The starting design is an antibody Fv modelled against a flowering-plant protein, the (S)-ureidoglycine aminohydrolase cupin domain-containing protein. It sits on a surface made mostly of strands, with CDR loops from both the heavy chain (HC) and the light chain (LC) in contact. Every structure and binding outcome here comes from computation, and none has been measured.

Target sequence: MAPKGPSRHGAPFAVNRWGCPPSKFPWTYSAKETCYLLKGKVKVYPEGSADEYVEIKAGDFVVFPKGMSCTWDVSETVDKHYNFE

Starting design: VH: DVQLQESGPSLVKPSQTLSLTCSVTGDSITSGFWSWIRKFPGNRLEYMGYVAYGANPHYNPSLKSRISITRDTSKNQYYLDLNSVTTEDTATYYCANKFGTYWGQGTLVTVSA VL: DIVLTQSPATLSVTPGNSVSLSCRASQSVSNLLHWYQQKSHESPRLLIKYATTLESGIPSRFRGRGRGTRFRLSINSVETEDFGMYFCQQGYSFPYTFGGGTKLEIK

This is the structural model for those sequences.
Amino acid sequence: MAPKGPSRHGAPFAVNRWGCPPSKFPWTYSAKETCYLLKGKVKVYPEGSADEYVEIKAGDFVVFPKGMSCTWDVSETVDKHYNFE
Amino acid sequence: DVQLQESGPSLVKPSQTLSLTCSVTGDSITSGFWSWIRKFPGNRLEYMGYVAYGANPHYNPSLKSRISITRDTSKNQYYLDLNSVTTEDTATYYCANKFGTYWGQGTLVTVSA
Amino acid sequence: DIVLTQSPATLSVTPGNSVSLSCRASQSVSNLLHWYQQKSHESPRLLIKYATTLESGIPSRFRGRGRGTRFRLSINSVETEDFGMYFCQQGYSFPYTFGGGTKLEIK
């Protein structure tokens, strides 16, 4: 089941949160991830692409398929909610 | 006050598997990035690889298929396995978070017949 | 892999004097260049992150400069506790790499 948008109003307990400072790192998704970016800016380069990317910034909602390999290029400290399937 | 501590054997014979544990206290290994780094005699440092929750591990290609980094979230530990070691794998092994703010004390592993 | 070349290999200094250490990258690493200190029998200690940002708890006599391919670490008025090894590390392209180090020793 695909996760919906941010669950702020339905989460009375801690939600899945993740963040990191500016950095560049490879990432291979071990599960489908739904992501809502609260803060920051990142360019996500799919594997094998040097100049094609999706830019994600505060307020964006993104779904990453299981098994996707990419490079995250974080230019502003990110803070995100996420959910796995 | 995040602390990392390496444990495992100090002597391994050639062709065996080097296996180390990093125990983490003060933070959950499901948050952030957790790395293995080694320092050879002569002060050369090598970044071996890392794990992060939600991602497959990423390894230095110089180690090819010899390396495995795994974790046990219930014990808050992550592990290094390095297969088919030779004397050239003699080094001090460190666990560290990716951003280098926390390091273990380091453990010297000698590979010798 | 991105090669980081540190110079000089050894730097002898009298306490109270100032020094500057060099790190050159084989290709641009933007500002994703970090500096570590390692004393005998200790783990590396992060000094400077993102080329210029002083890590919390590090004395202000340490200063980082540079961007791209050329970086320097300066220590104003070296103290006896500063002697040891200094490494640069790039976080721009995996696998991340370290420089060969500069040994700072008493003259």

Numbering runs sequentially along each chain rather than following an antibody scheme, and residues without an HC or LC label belong to the target.

HC F33 lies against an aromatic patch formed by target W18, F25 and W27. CDR-H2 follows the target from P26 to S30, hydrogen bonding to its backbone, while HC F99 covers C20, P21 and S23. The light chain meets P22, S23, K24 and P26. This design is the first template, meaning the best design so far, from which the next mutant is made.

## Mutant 1: HC T30S/F33M/K98N and LC Y92D

The predicted grip of this mutant on the target tightens. LC Y92 only rested against target K24, whereas the aspartate forms a salt bridge with it. HC M33 keeps the phenylalanine's contacts with W18, F25 and W27, using a more flexible side chain. HC N98 gives up the lysine's contact with F25, and HC S30 grazes W18 and Y82, where the threonine had no stable partner. The new charge pair is a plausible contributor, but this comparison cannot divide the credit. All four substitutions enter the template.

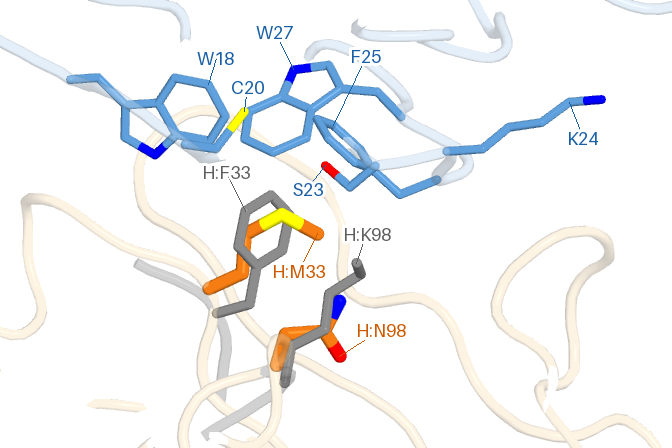
HC F33M/K98N near target W18, F25 and W27, with old side chains in gray, new ones in orange and target residues in blue. Dashes in these pictures mark polar contacts in a single prediction; the discussion ignores those that don't recur across predictions.

## Mutant 2: HC G32R/Y50I/G54N and LC F94G

One would expect this mutant to bind far more weakly than the template. It cannot be placed reliably on the target, so only the old contacts offer clues. HC Y50 hydrogen bonds to the backbone of P26, which an isoleucine side chain cannot do, and LC F94G removes a ring resting on that same proline. Both heavy-chain glycines also gain side chains, near W18 and S30, where room may be short. The template stays.

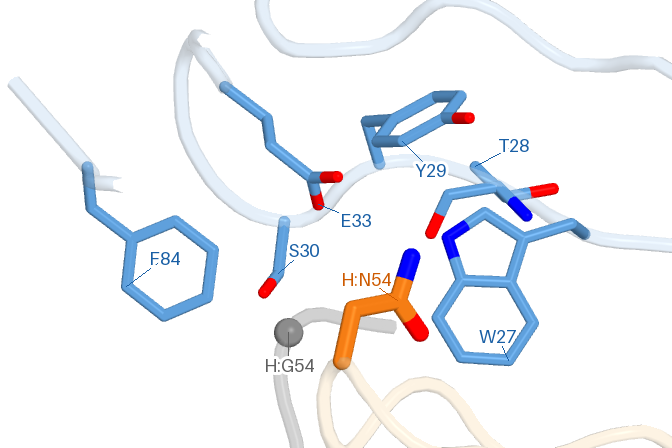
HC G54N, laid onto the template's pose, near target W27, T28 and S30.

## Mutant 3: LC Y96D

With LC Y96D in place, predicted binding falls sharply, and no dependable binding mode emerges. The tyrosine hydrogen bonds to the backbone of target K24. Aspartate is probably too short to reach, and it may leave a charge poorly solvated within the interface. The tyrosine is kept.

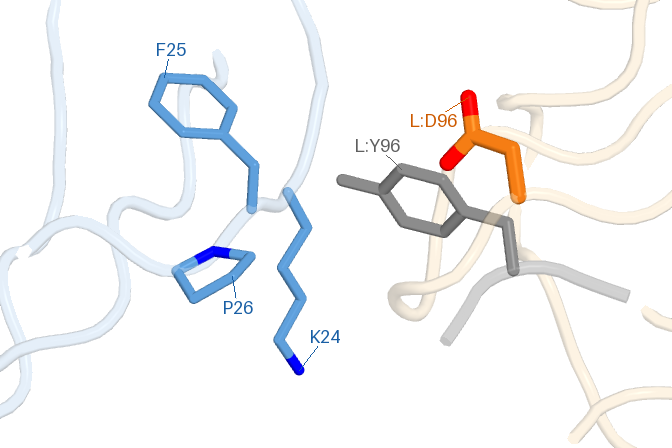
LC Y96D beside target K24, F25 and P26.

## Mutant 4: HC S31V/M33V and LC Y50L/F94L

Predicted affinity after these substitutions is greatly reduced, and the mutant's placement is uncertain. A short, branched valine may not span W18, F25 and W27 as HC M33 does. The leucines replace aromatic rings lying on target P22 and P26, and LC Y50L also removes the hydroxyl available to the P22 backbone. Any of these could matter, and none is carried forward.

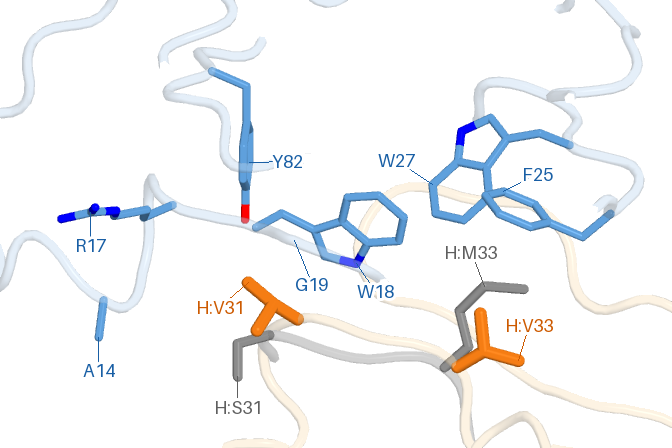
HC S31V/M33V, superimposed on the template's pose, with target R17, W18, F25 and W27.

## Mutant 5: HC S31D/Y53F/F99I and LC G91F

The modelled grip of this mutant loosens greatly, leaving no trustworthy structure to inspect. In the template, HC F99 covers C20, P21 and S23, a surface that isoleucine may fit less well. HC Y53, which rests on F84, loses its hydroxyl, while HC S31D adds charge near R17 and W18, and LC G91F adds bulk near K24. Their effects cannot be separated, and the template is unchanged.

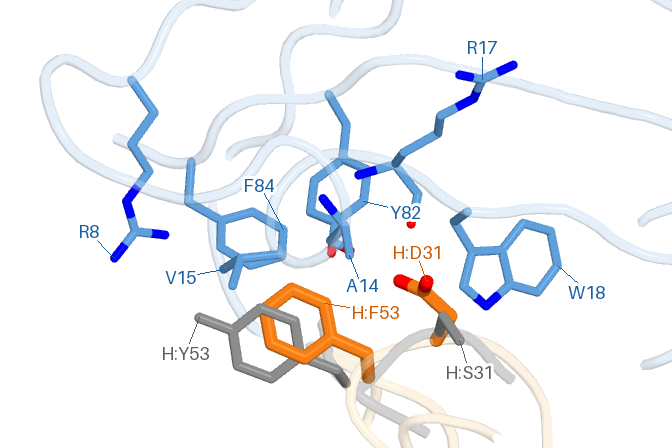
HC S31D/Y53F, laid onto the template's pose, with target R17, W18, Y82 and F84.

## Mutant 6: LC L32Y

One would expect LC L32Y to bind more tightly than the template. The leucine only brushed K24, but the tyrosine lies against S23, K24 and D73 and hydrogen bonds to D73. Its longer reach and polar tip seem well matched to this polar patch. Elsewhere, the HC G32 backbone gains a hydrogen bond to W18, and HC H58 settles against W27 and T28, suggesting a small adjustment across the interface. LC Y32 joins the template.

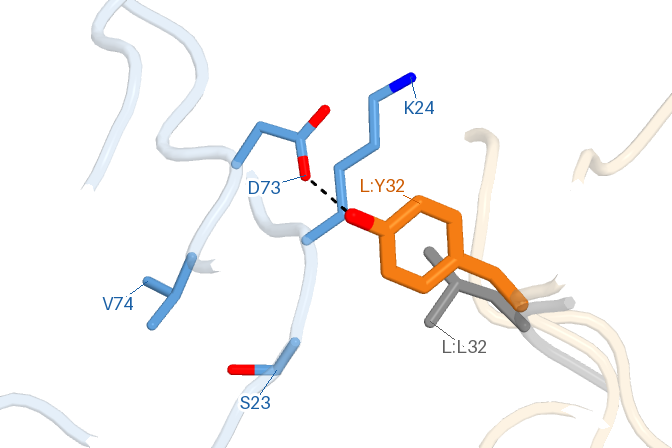
LC L32Y with target S23, K24, D73 and V74.

## Mutant 7: LC D92G

With LC D92G in place, computed binding falls. Glycine cannot form the salt bridge and hardly reaches target K24. The hydrogen bond from HC G32 to W18 and the packing of HC H58 on T28 also disappear. This single substitution supports the idea that the charge pair is useful, although extra loop flexibility could play a part. The aspartate stays.

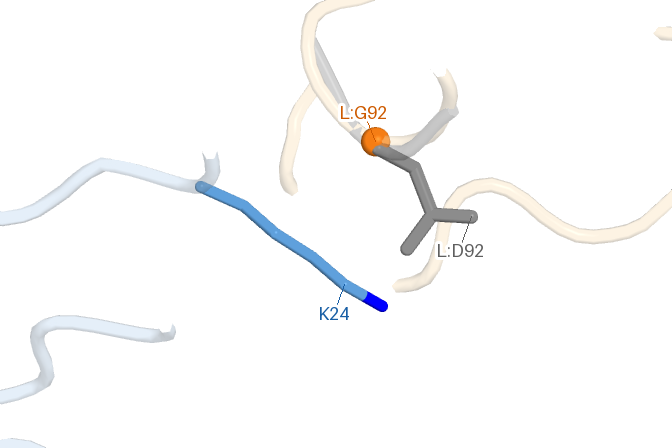
LC D92G beside target K24.

## Mutant 8: HC M33H/A52Q/G54D and LC Y96V

Modelled affinity after these substitutions is much reduced, with no clear docking arrangement. HC M33 and HC A52 both touch W27, and their replacements bring polar groups to an aromatic surface. HC G54D adds a charged side chain where the backbone bonds to S30. LC Y96V removes the tyrosine that bonds to the K24 backbone, already a sensitive site in mutant 3. The template stands.

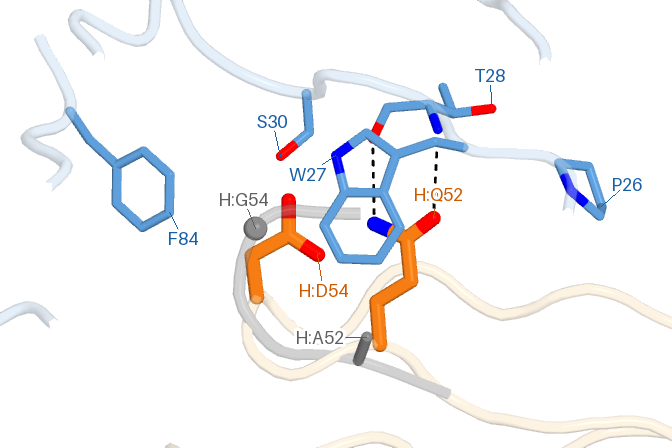
HC A52Q/G54D near target W27, T28, S30 and F84.

## Mutant 9: HC Y50R/G54H and LC Y32L/F94R

The predicted grip of this mutant loosens markedly, and its position on the target is unresolved. LC Y32L undoes the favorable substitution that reached D73. Arginines replace the aromatic residues contacting P26, possibly crowding positive charges around a nonpolar ring, and histidine adds bulk where HC G54 approaches S30. None is retained.

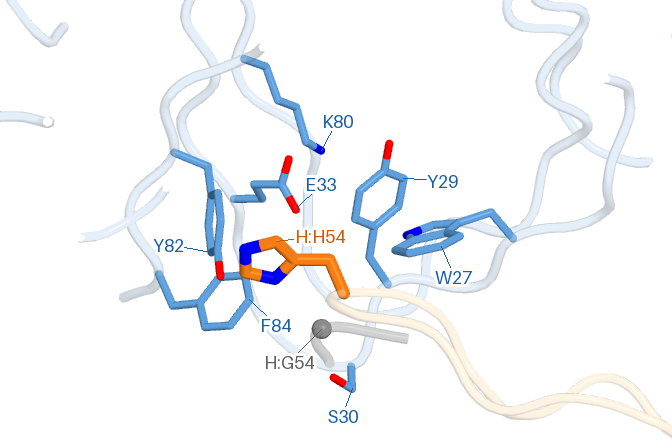
HC G54H, placed on the template's pose, near target W27, S30, E33 and F84.

## Mutant 10: HC M33F

One would expect HC M33F, a return to the starting residue, to bind far more weakly than the template. The ring still touches W18, F25 and W27, and even adds C20. However, HC G32 loses its hydrogen bond to W18, HC Y50 leaves W27, and HC F99 leaves C20. The rigid ring may disturb its neighbors where methionine can adapt, so an extra contact at one position need not help the whole interface. Methionine stays.

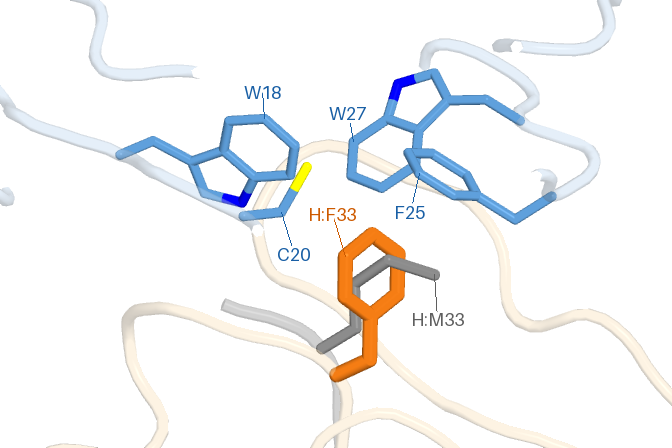
HC M33F among target W18, C20, F25 and W27.

## Mutant 11: HC G32Y/N56T/F99V and LC F94M

With these substitutions in place, predicted binding falls steeply, and no reliable complex is obtained. A tyrosine may obstruct the close approach of HC G32 to W18, while valine offers less surface to C20, P21 and S23 than HC F99. The mutant also alters HC N56, which lies along T28 and S30, and removes the LC F94 ring from P26. No single cause can be assigned, and the template is kept.

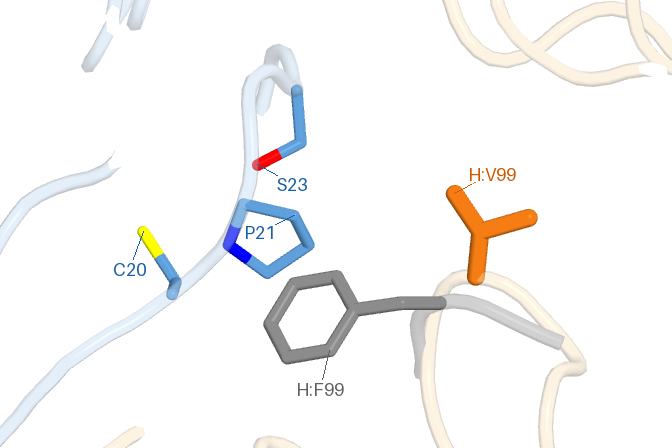
HC F99V, overlaid on the template's pose, with target C20, P21 and S23.

## Mutant 12: HC Y50L and LC G91L/D92E/F94Y

Computed affinity after these substitutions is strongly reduced. The light-chain contacts largely survive: LC E92 keeps the salt bridge to K24, LC Y94 rests on P26, and LC L91 only grazes K24, as the glycine did. HC L50 touches P26 but loses the tyrosine's hydrogen bond to that backbone and its contact with W27. The bond from HC G32 to W18 goes too. These losses offer a possible explanation, though the light-chain substitutions cannot be cleared. The template is unchanged.

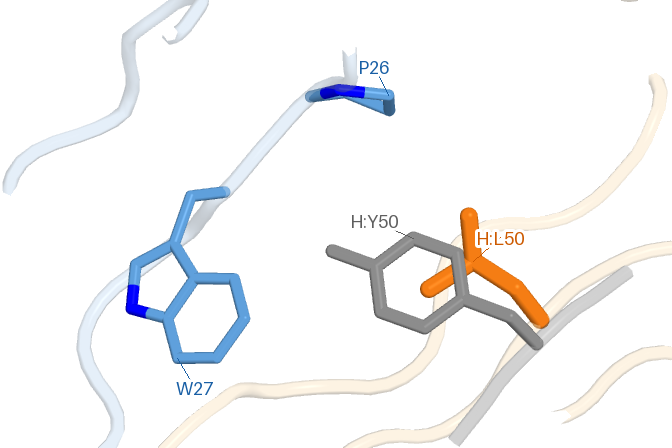
HC Y50L beside target P26 and W27.

## Mutant 13: HC G32I/H58L and LC F94E/Y96W

The computed grip of this mutant loosens severely, and its orientation is uncertain. HC H58 lies along P26, W27 and T28 and hydrogen bonds to T28, which a leucine side chain cannot do. Isoleucine may crowd W18, glutamate puts charge beside P26, and tryptophan lacks the hydroxyl that LC Y96 offers the K24 backbone. All four are set aside.

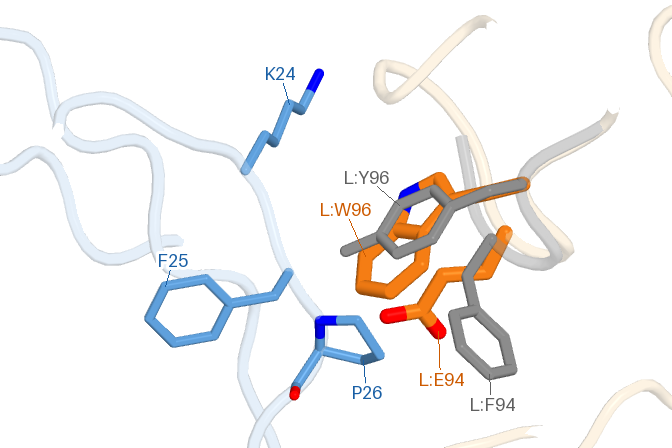
LC F94E/Y96W, laid onto the template's pose, with target K24, F25 and P26.

## Mutant 14: LC F94L

One would expect LC F94L to bind much more weakly than the template. Both side chains lie against target P26, so the contacts alone do not explain the drop. Aromatic faces often interact favorably with proline rings, and leucine may be a poor substitute for that geometry. Phenylalanine stays.

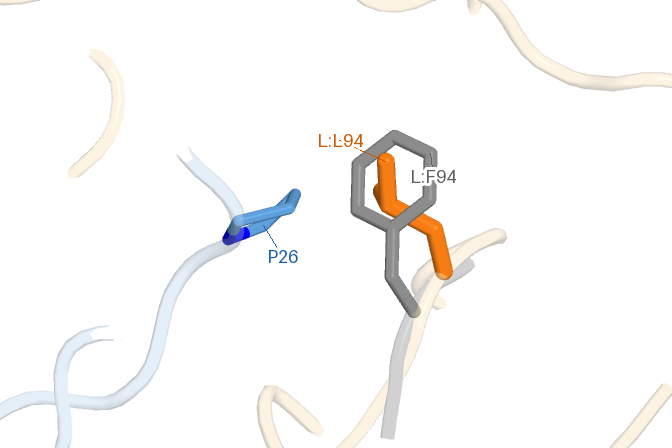
LC F94L beside target P26.

## Mutant 15: HC A52V/G54Y/N56S and LC G91Y

With these substitutions in place, modelled binding falls a long way, and the mutant has no convincing placement. The heavy-chain changes all affect the stretch of CDR-H2 that follows W27, T28 and S30. Enlarging HC A52 and HC G54 could push the backbones out of hydrogen-bonding range, and LC G91Y may crowd K24. The template remains.

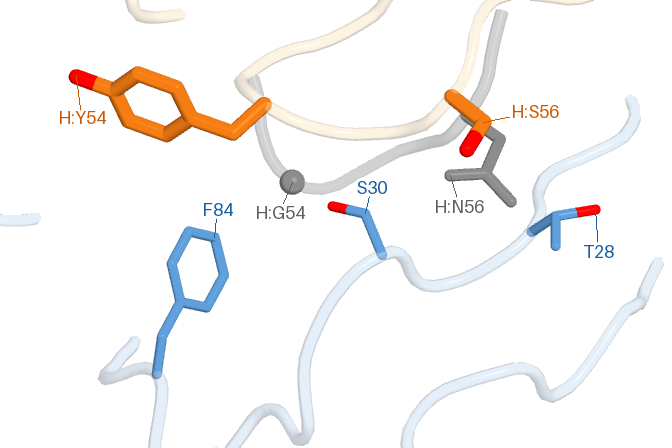
HC G54Y/N56S, superimposed on the template's pose, with target T28, S30 and F84.

## Mutant 16: HC N56G

Predicted affinity after HC N56G is greatly reduced. The backbone hydrogen bond with T28 survives, but the asparagine's packing on T28 and S30 is gone. HC Y50 shifts its packing from W27 to P26, HC H58 trades packing on T28 for a bond to its backbone, and HC G32 loses its bond to W18. The asparagine probably both supplies surface and steadies the loop, and it is kept.

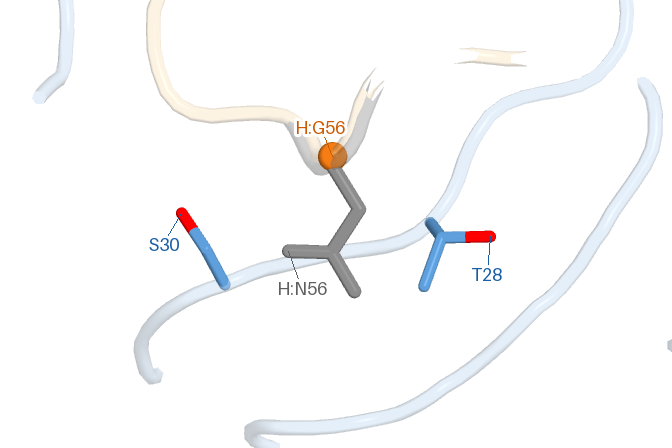
HC N56G beside target T28 and S30.

## Mutant 17: HC P57T

The predicted grip of HC P57T tightens greatly. Neither proline nor threonine makes a lasting target contact, so the effect appears indirect. HC S31 and HC G32 gain hydrogen bonds to the backbone of G19, and HC Y50 moves its packing from W27 to F25. In exchange, HC A55 leaves W27, and HC G54 loses its bond to the S30 backbone. Releasing proline's backbone constraint may let the heavy chain reseat with CDR-H1 better aligned. HC T57 enters the template.

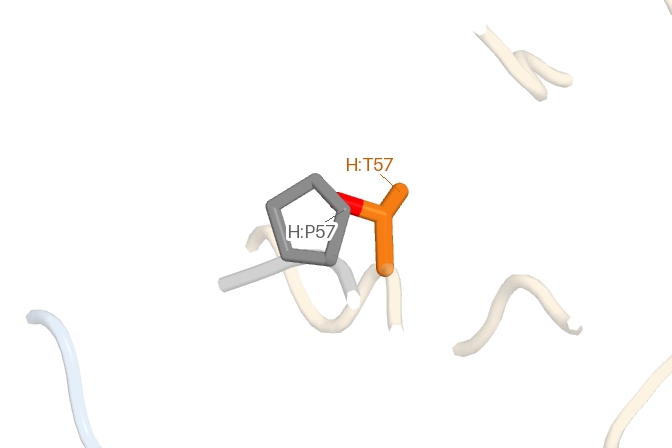
HC P57T, with no target residue near enough to be drawn.

## The resulting design

The best design is mutant 17, which carries HC T30S/F33M/P57T/K98N and LC L32Y/Y92D and is predicted to bind far more tightly than the start.

Final design: VH: DVQLQESGPSLVKPSQTLSLTCSVTGDSISSGMWSWIRKFPGNRLEYMGYVAYGANTHYNPSLKSRISITRDTSKNQYYLDLNSVTTEDTATYYCANNFGTYWGQGTLVTVSA VL: DIVLTQSPATLSVTPGNSVSLSCRASQSVSNYLHWYQQKSHESPRLLIKYATTLESGIPSRFRGRGRGTRFRLSINSVETEDFGMYFCQQGDSFPYTFGGGTKLEIK

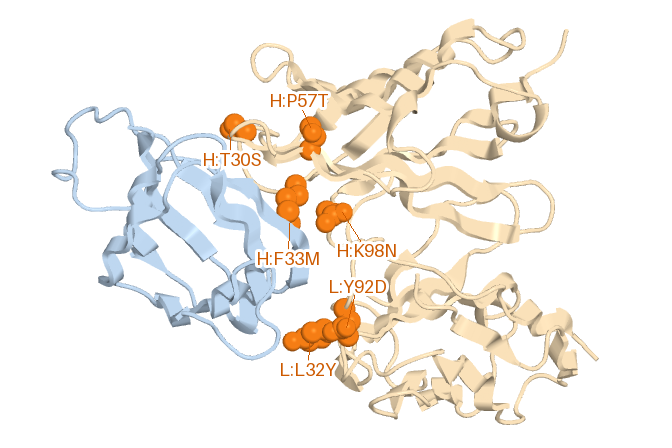
The whole final complex, with the target in pale blue, the binder in pale orange and side chains that differ from the start as orange spheres.

## What this target wants

On the light chain, the predictions favor an acidic LC D92 opposite target K24, a tyrosine at LC 32 reaching D73, phenylalanine at LC 94 against P26, and tyrosine at LC 96 bonding to the K24 backbone. On the heavy chain, they favor flexible methionine over phenylalanine at HC 33, against F25 and W27, along with asparagine at HC 56 and threonine over proline at HC 57. Each preference is supported by a single-substitution comparison.

The final model also has HC Y50 on F25 and P26, HC H58 on P26 and W27, HC F99 over C20, P21 and S23, and LC Y50 on P22. HC Y53 nestles among W18, W27, Y82 and F84 while hydrogen bonding to E33 and K80. Small residues sit at the close approaches: HC G32 by W18 and G19, HC A52 by W27, and HC G54 by S30. These positions change only in combinations, so their individual requirements are less certain.

Overall, the predictions favor keeping aromatic rings against the target's prolines and preserving hydrogen bonds to its exposed backbone. They argue against stripping the side chain from HC N56 or LC D92 and, more tentatively, against adding bulk at the interface glycines or charge around P26.